# Nanobody variants against a bacterial uracil-DNA glycosylase

Target, bacterial uracil-DNA glycosylase: MSLSCLAPTLNLVHPDWQPHLSTALLAHLDHRLSARLESGETVYPPNPDILRALYDTGPADVKVVILGQDPYHGAGEACGLAFAVRRGIRIPPSLRNIYRELEDSLDISLPAHGDLSAWSHQGVLLLNTVLTVAADQAASHRSLGWQTLTDQLVQAVSSAPGARVFLLWGKDAHAKRHLVDDRRHLVLCAPHPSPLSAWRGFLGCGHFRQANDWLAEQGRLPVNWALEE

Starting nanobody (VHH): QVQLVESGGGLVQAGGSLRLSCAASGFTSSINLLAWFRRAPGKEREFVAAIIVSTDETFYTDSVKGRFTISRDHAKNTVSLQMNSLRPEDTAVYYCAAVGKRTDYLRDADYWGQGTRVTVSA

Modelled complex:
Amino acid sequence: MSLSCLAPTLNLVHPDWQPHLSTALLAHLDHRLSARLESGETVYPPNPDILRALYDTGPADVKVVILGQDPYHGAGEACGLAFAVRRGIRIPPSLRNIYRELEDSLDISLPAHGDLSAWSHQGVLLLNTVLTVAADQAASHRSLGWQTLTDQLVQAVSSAPGARVFLLWGKDAHAKRHLVDDRRHLVLCAPHPSPLSAWRGFLGCGHFRQANDWLAEQGRLPVNWALEE
Amino acid sequence: QVQLVESGGGLVQAGGSLRLSCAASGFTSSINLLAWFRRAPGKEREFVAAIIVSTDETFYTDSVKGRFTISRDHAKNTVSLQMNSLRPEDTAVYYCAAVGKRTDYLRDADYWGQGTRVTVSA
Repeated sequence: MSLSCLAPTLNLVHPDWQPHLSTALLAHLDHRLSARLESGETVYPPNPDILRALYDTGPADVKVVILGQDPYHGAGEACGLAFAVRRGIRIPPSLRNIYRELEDSLDISLPAHGDLSAWSHQGVLLLNTVLTVAADQAASHRSLGWQTLTDQLVQAVSSAPGARVFLLWGKDAHAKRHLVDDRRHLVLCAPHPSPLSAWRGFLGCGHFRQANDWLAEQGRLPVNWALEE
Repeated sequence: QVQLVESGGGLVQAGGSLRLSCAASGFTSSINLLAWFRRAPGKEREFVAAIIVSTDETFYTDSVKGRFTISRDHAKNTVSLQMNSLRPEDTAVYYCAAVGKRTDYLRDADYWGQGTRVTVSA
């Protein structure tokens, strides 16, 4: 099958994901996404960034999973990593609360940018459950079939050798708990970091410290959550 | 080249204390984490404690929590392990290790010291 929209991003995916990327499902997603583009939709993130969360490490090298919902729908914001924005883009409110929790719980300072690539390089999987969105239309691609693919990716991580941490923030992420073998993995749940919900228990949750404690117990290298300016 | 030299090992009675020190030279900005490992007779090397260089966040294996403390002297590039309430099970050769910025397991540290022996008598 020709994959006119997805081929650029698939060429950049870490090869160990390939057994978990259904050819039929990718063809279905590519066809539906192509139809949206041909109808004149502007789609974020750009095509080469759609699978960006899968570039840096394979399933076995993932240490921490952080699930997002769908990409930012504003121009220039979505970069393919959940919660992240490129340098020069204003830090979104949910990421600001994530930074506040990190600073308070680990006693570190975070930079004035929202580029989380250094976390991805260390095995933090920053995965949205829906990987595309139409410009200015939040959740507009929720029904394209992305969740079938991303559920399979979460299951691949859960099934890969080794122990890891799943950070599930908010109702939609909590619904994905059944995909995770919680006898092998640490599963940590909290409200979503959005300003609308973070005060209900995301702030003060201690997830980053708990994740690192668990990883060290399992003999894995903890995540250095600090980011360079 | 990073070099790690341990000191402070010795013979101590159960319930006693020792402080191990590790002098690091050739230290570069590529080092993410410093750690202590130990190898008991007939066993594989096991993780004991670690400290992240940039944040000073510390980690311990369960069997040493509350008894051992890892710390750094930033000015002298040393990492120390204060070992209190020692038990015969703590008898081992203790190794200092340095880990670069990778996604690897702690046991795959990039640099290792030669080790210092700790013997805890009943």

The site centred on the target's C-terminal stretch, from a helix bearing N212 and A216 into the loop G219 to A226. Initially CDR1 lay against L221, P222 and N224, CDR2 spanned helix and loop, and CDR3 made backbone hydrogen bonds to G219 and L221. Numbering runs sequentially along each chain and follows no antibody scheme.

All structures and binding changes here were computed by a model, and none was measured. Each candidate carried one or two swaps in the parent, meaning the best binder up to that point.

1. D56G/D104R left predicted affinity about the same, and the parent was retained. Binder position 56, in CDR2, had no stable target contact as either residue. In CDR3, R104 kept the backbone hydrogen bond to target L221 and added packing and a salt bridge with target D61. Framework K65 lost its salt bridge to target E217, so gains and losses may have cancelled.

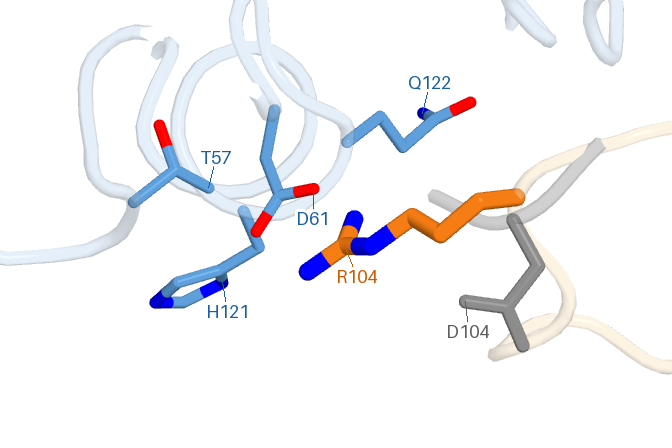
D104R with the old side chain in gray, the new in orange, and target T57, D61, H121 and Q122 in blue. In every panel, a dashed line is a polar contact in that particular model; only those that persist from model to model count as bonds in the text.

2. With V99I present, the binder's modelled hold tightened greatly, and this candidate became the parent. Both side chains at this CDR3 position rested on target L221, and isoleucine's extra carbon may have improved the hydrophobic fit in this setting. Binder N32 gained packing on target N224, and binder I52 on target P222. Target E217 lost both an unfavorable neighbor, binder D62, and its salt bridge to binder K65.

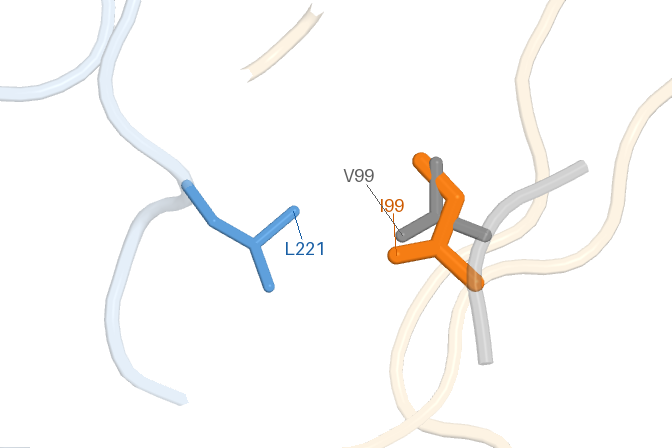
V99I beside target L221.

3. The F59Y mutant showed sharply diminished computed binding and was dropped. In CDR2, F59 had lain against target N212, A216 and P222. Tyrosine added a hydrogen bond to N212 and contact with target D213, but left A216. The hydroxyl probably displaced the ring from a nonpolar seat worth more than the new bond.

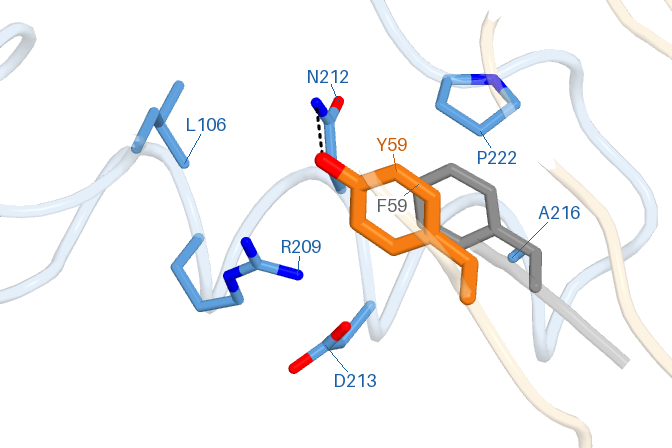
F59Y among target L106, R209, N212, D213, A216 and P222.

4. Predicted affinity after D104R alone was much reduced, so the parent kept D104. Arginine replaced a like-charge pairing with target D61 by a salt bridge and preserved the backbone bond to target L221. However, three binder residues lost packing: N32 on target N224, I52 on P222 and L106 on R220. The better charge match apparently came at the expense of fit elsewhere.

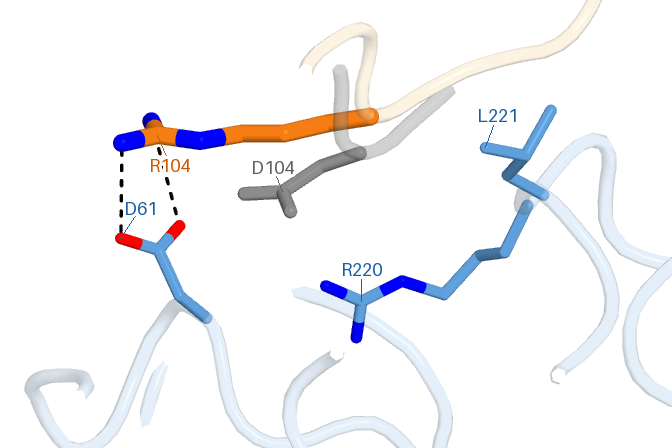
D104R with target D61, R220 and L221.

5. On this prediction, K101R made binding little different, and it was not carried forward. The CDR3 lysine had only grazed target H121. Arginine brushed target A118, H121, Q122 and E228 without settling on any, as might be expected of a charge-conserving swap at the rim.

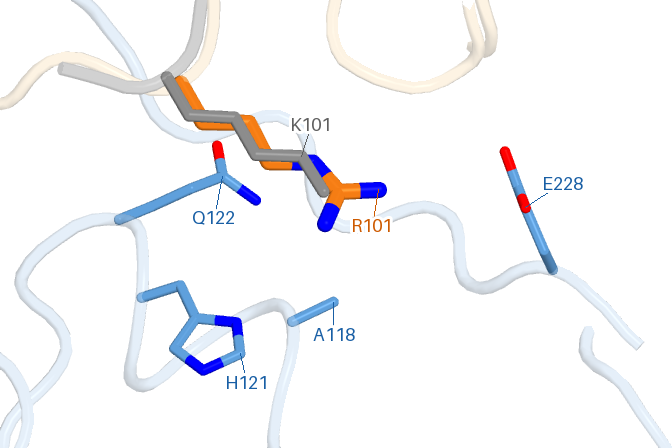
K101R near target A118, H121, Q122 and E228.

6. The F59H/T103R variant performed far worse than the parent in the model. H59 kept the phenylalanine's partners and added target D213, while CDR3 position 103 only skimmed target K63 and L221 before and after. Binder E57 traded packing on target L106 for N212 and came close to the like-charged D213. A smaller, more polar ring at 59 was a plausible cause, though neither swap was tested alone.

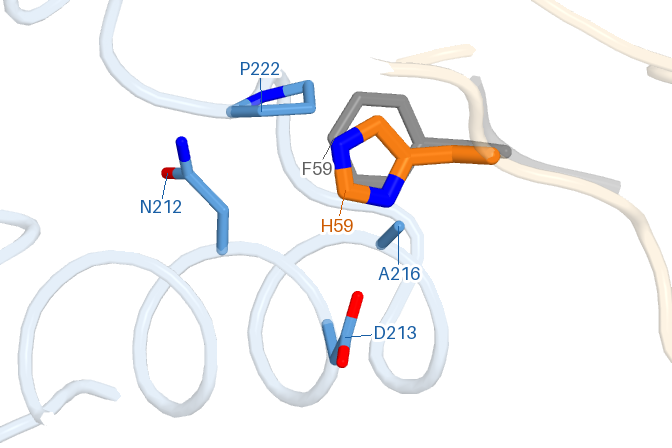
F59H against target N212, D213, A216 and P222.

7. D104H/Y105S worsened predicted affinity severely and was set aside. H104 gave up the backbone bond to target L221, instead contacting target D56 and hydrogen bonding to its backbone. Y105 had leaned on target R220, whereas serine found no lasting partner, and binder I52 left target P222. CDR3 thus lost two holds on the target loop, whose costs could not be separated.

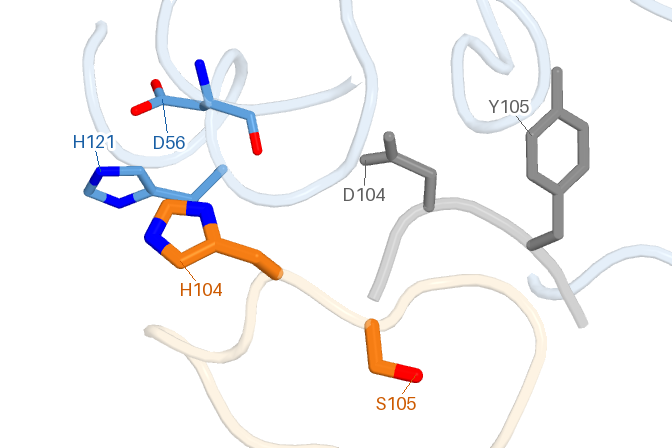
D104H/Y105S with target D56 and H121, the old binder overlaid on the new pose.

8. With L33M/Y105Q in place, the modelled hold loosened greatly, and the parent stood. In CDR1, M33 still covered target L221 and P222, but Q105 lost the tyrosine's contact with target R220 and scarcely reached L221. The binder shifted, bringing framework F47 onto target A216, G219 and L221, while binder E57 and I52 lost contacts. Losing the aromatic ring may have let it slide, although M33 could have contributed.

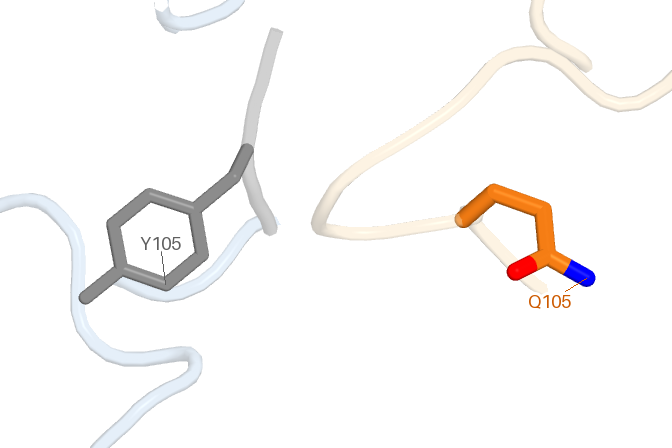
Y105Q, with the old binder overlaid on the new pose.

9. The L33A mutant had greatly diminished predicted binding and was discarded. Leucine had packed against target L221 and P222, and with alanine the binder could not be placed reliably. A lone methyl group was probably too short to cover this hydrophobic pair.

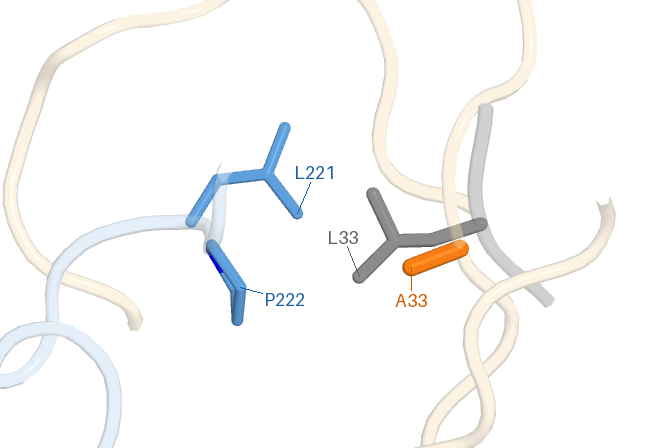
L33A beside target L221 and P222.

10. Computed affinity after I99A/D104R was improved, making this candidate the parent. A99 still touched target L221, and R104 again bridged to target D61 while keeping its backbone bond. Binder F59 gained contact with target D213, and binder I52 lost target P222. Candidate 4 differed only in having I99, so alanine suited the R104 background better than isoleucine did. The smaller residue may have given CDR3 room to seat the arginine.

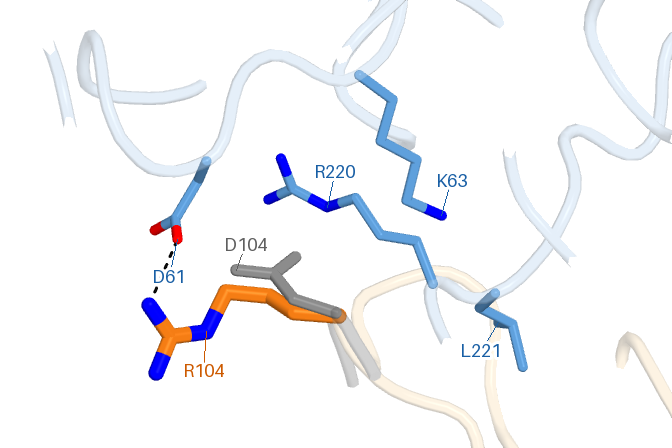
D104R with target D61, K63, R220 and L221.

11. E57L was predicted to make binding much weaker and was not kept. The CDR2 glutamate had rested on target L106 and hydrogen bonded to target N212. Leucine yielded no trustworthy complex, perhaps because its side chain could offer packing but could not accept that bond.

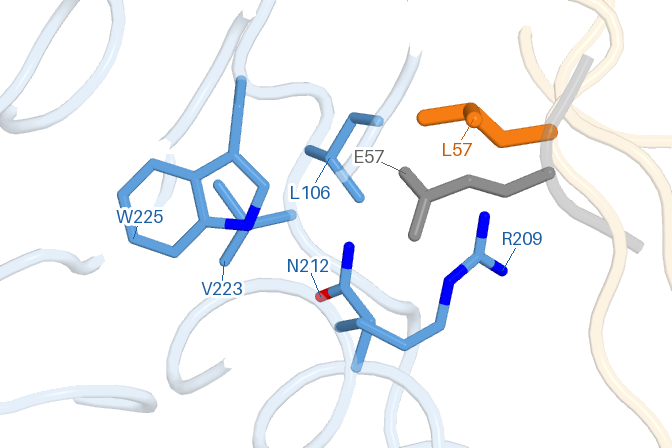
E57L among target L106, R209, N212, V223 and W225.

12. The F59D variant fell far below the parent in predicted binding. The ring had spanned target N212, D213, A216 and P222, and with aspartate the binder's placement became uncertain. The swap removed a broad nonpolar face and would probably have set a negative charge next to D213.

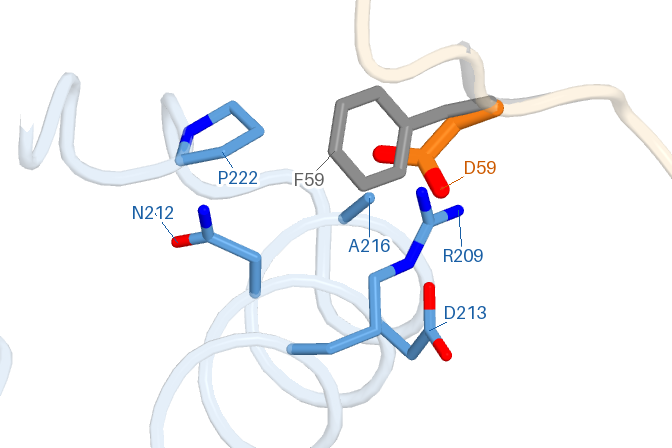
F59D overlaid on the earlier pose, with target R209, N212, D213, A216 and P222.

13. L33M/R104E worsened modelled affinity, leaving the parent in place. M33 held target L221 but lost P222. E104 kept the backbone bond and formed a salt bridge with target R220, yet faced target D61 with a like charge where arginine had paired with it. Either the thinner packing or the repulsion could have explained the decline.

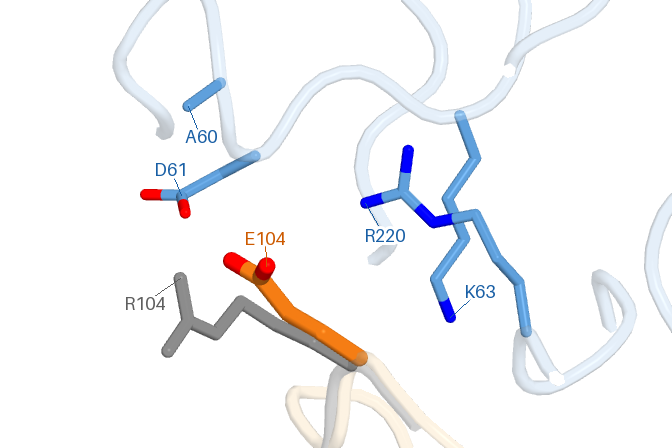
R104E near target A60, D61, K63 and R220.

14. With G100S present, the predicted hold stayed about level, and the swap was not adopted. Both residues at this CDR3 position made only glancing contact with target L221. Binder K101 gained packing on target Q122 and N224, perhaps offsetting the loss of binder A99's contact with L221 and binder N32's hydrogen bond to Q122.

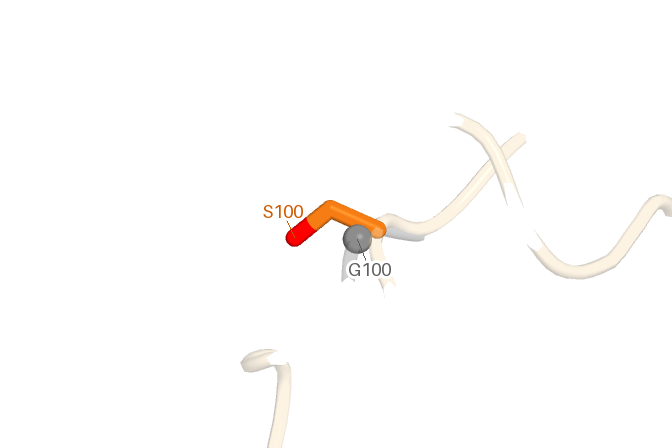
G100S, with no target residue near enough to draw.

15. The Y105N mutant showed heavily diminished computed binding and was dropped. Tyrosine had lain against target R220, while asparagine gave no dependable binding geometry. This single swap suggested that the ring itself mattered, since an aromatic face can support an arginine side chain as a short amide cannot.

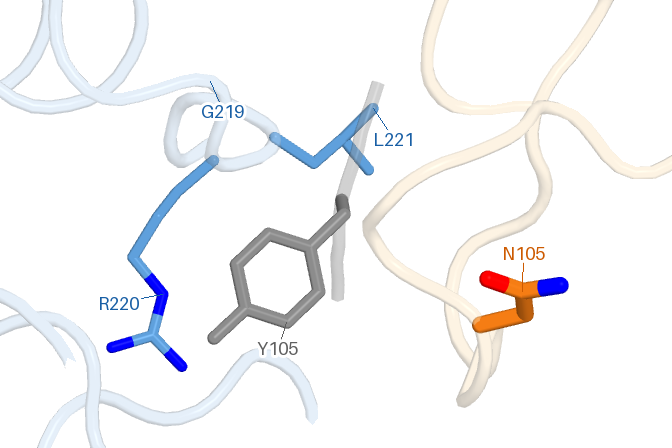
Y105N overlaid on the earlier pose, with target G219, R220 and L221.

16. Expected affinity after L33W/T58W was much reduced, and the parent remained. L33 had sat on target L221 and P222, and T58 in CDR2 had made a backbone hydrogen bond to target R209. The model could not dock the double tryptophan with confidence. Crowding was a reasonable guess, but could not be assigned to either position.

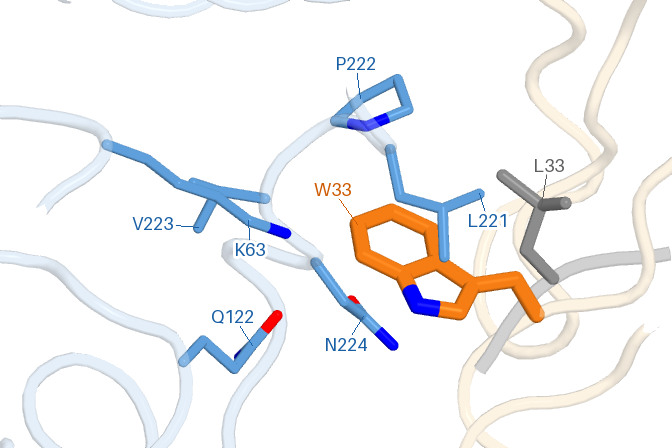
L33W among target K63, Q122, L221, P222, V223 and N224.

17. On this prediction, L34M made binding stronger, and it was kept. Neither residue at this CDR1 position had a consistent target contact. Binder K101 gained packing on target Q122 and N224, and binder N32 lost its hydrogen bond to Q122. Similar shifts had accompanied G100S without benefit, so the contacts did not explain the gain.

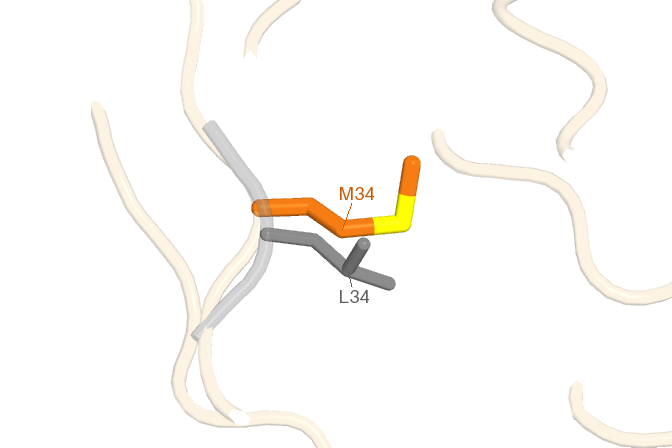
L34M, with no target residue near enough to draw.

The best design was candidate 17, which carried L34M/V99A/D104R relative to the start and was predicted to bind far better than it.

Final sequence: QVQLVESGGGLVQAGGSLRLSCAASGFTSSINLMAWFRRAPGKEREFVAAIIVSTDETFYTDSVKGRFTISRDHAKNTVSLQMNSLRPEDTAVYYCAAAGKRTRYLRDADYWGQGTRVTVSA

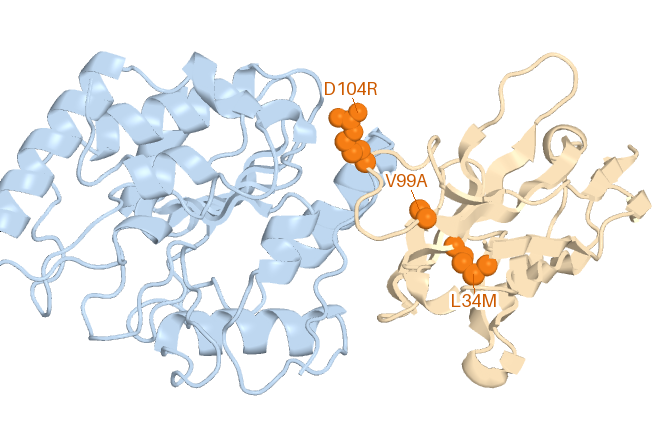
The final complex, with the target in pale blue, the binder in pale orange and side chains that differ from the start as orange spheres.

Overall, the predictions favored a binder that covered target L221 and P222 with well-sized nonpolar groups and hydrogen bonded along the same loop. Leucine was preferred at binder 33, where alanine and every candidate carrying methionine or tryptophan fared worse. Against the helix, they favored phenylalanine at binder 59 and a hydrogen-bonding glutamate at 57, and against target R220, tyrosine at 105. The best design also kept backbone bonds from binder 104 and 106 to target L221 and G219, and hydrogen bonds from binder N32 and S54 to target N224.

Binder positions 99 and 104 were best chosen together: isoleucine did well beside D104, whereas an arginine facing target D61 came out ahead only with A99. Methionine was favored at 34, presumably indirectly, and 100 and 101 tolerated conservative swaps. The predictions argued against adding polarity at 59, removing it at 57, shrinking 33 or 105, and accepting a new salt bridge or hydrogen bond at the cost of existing packing.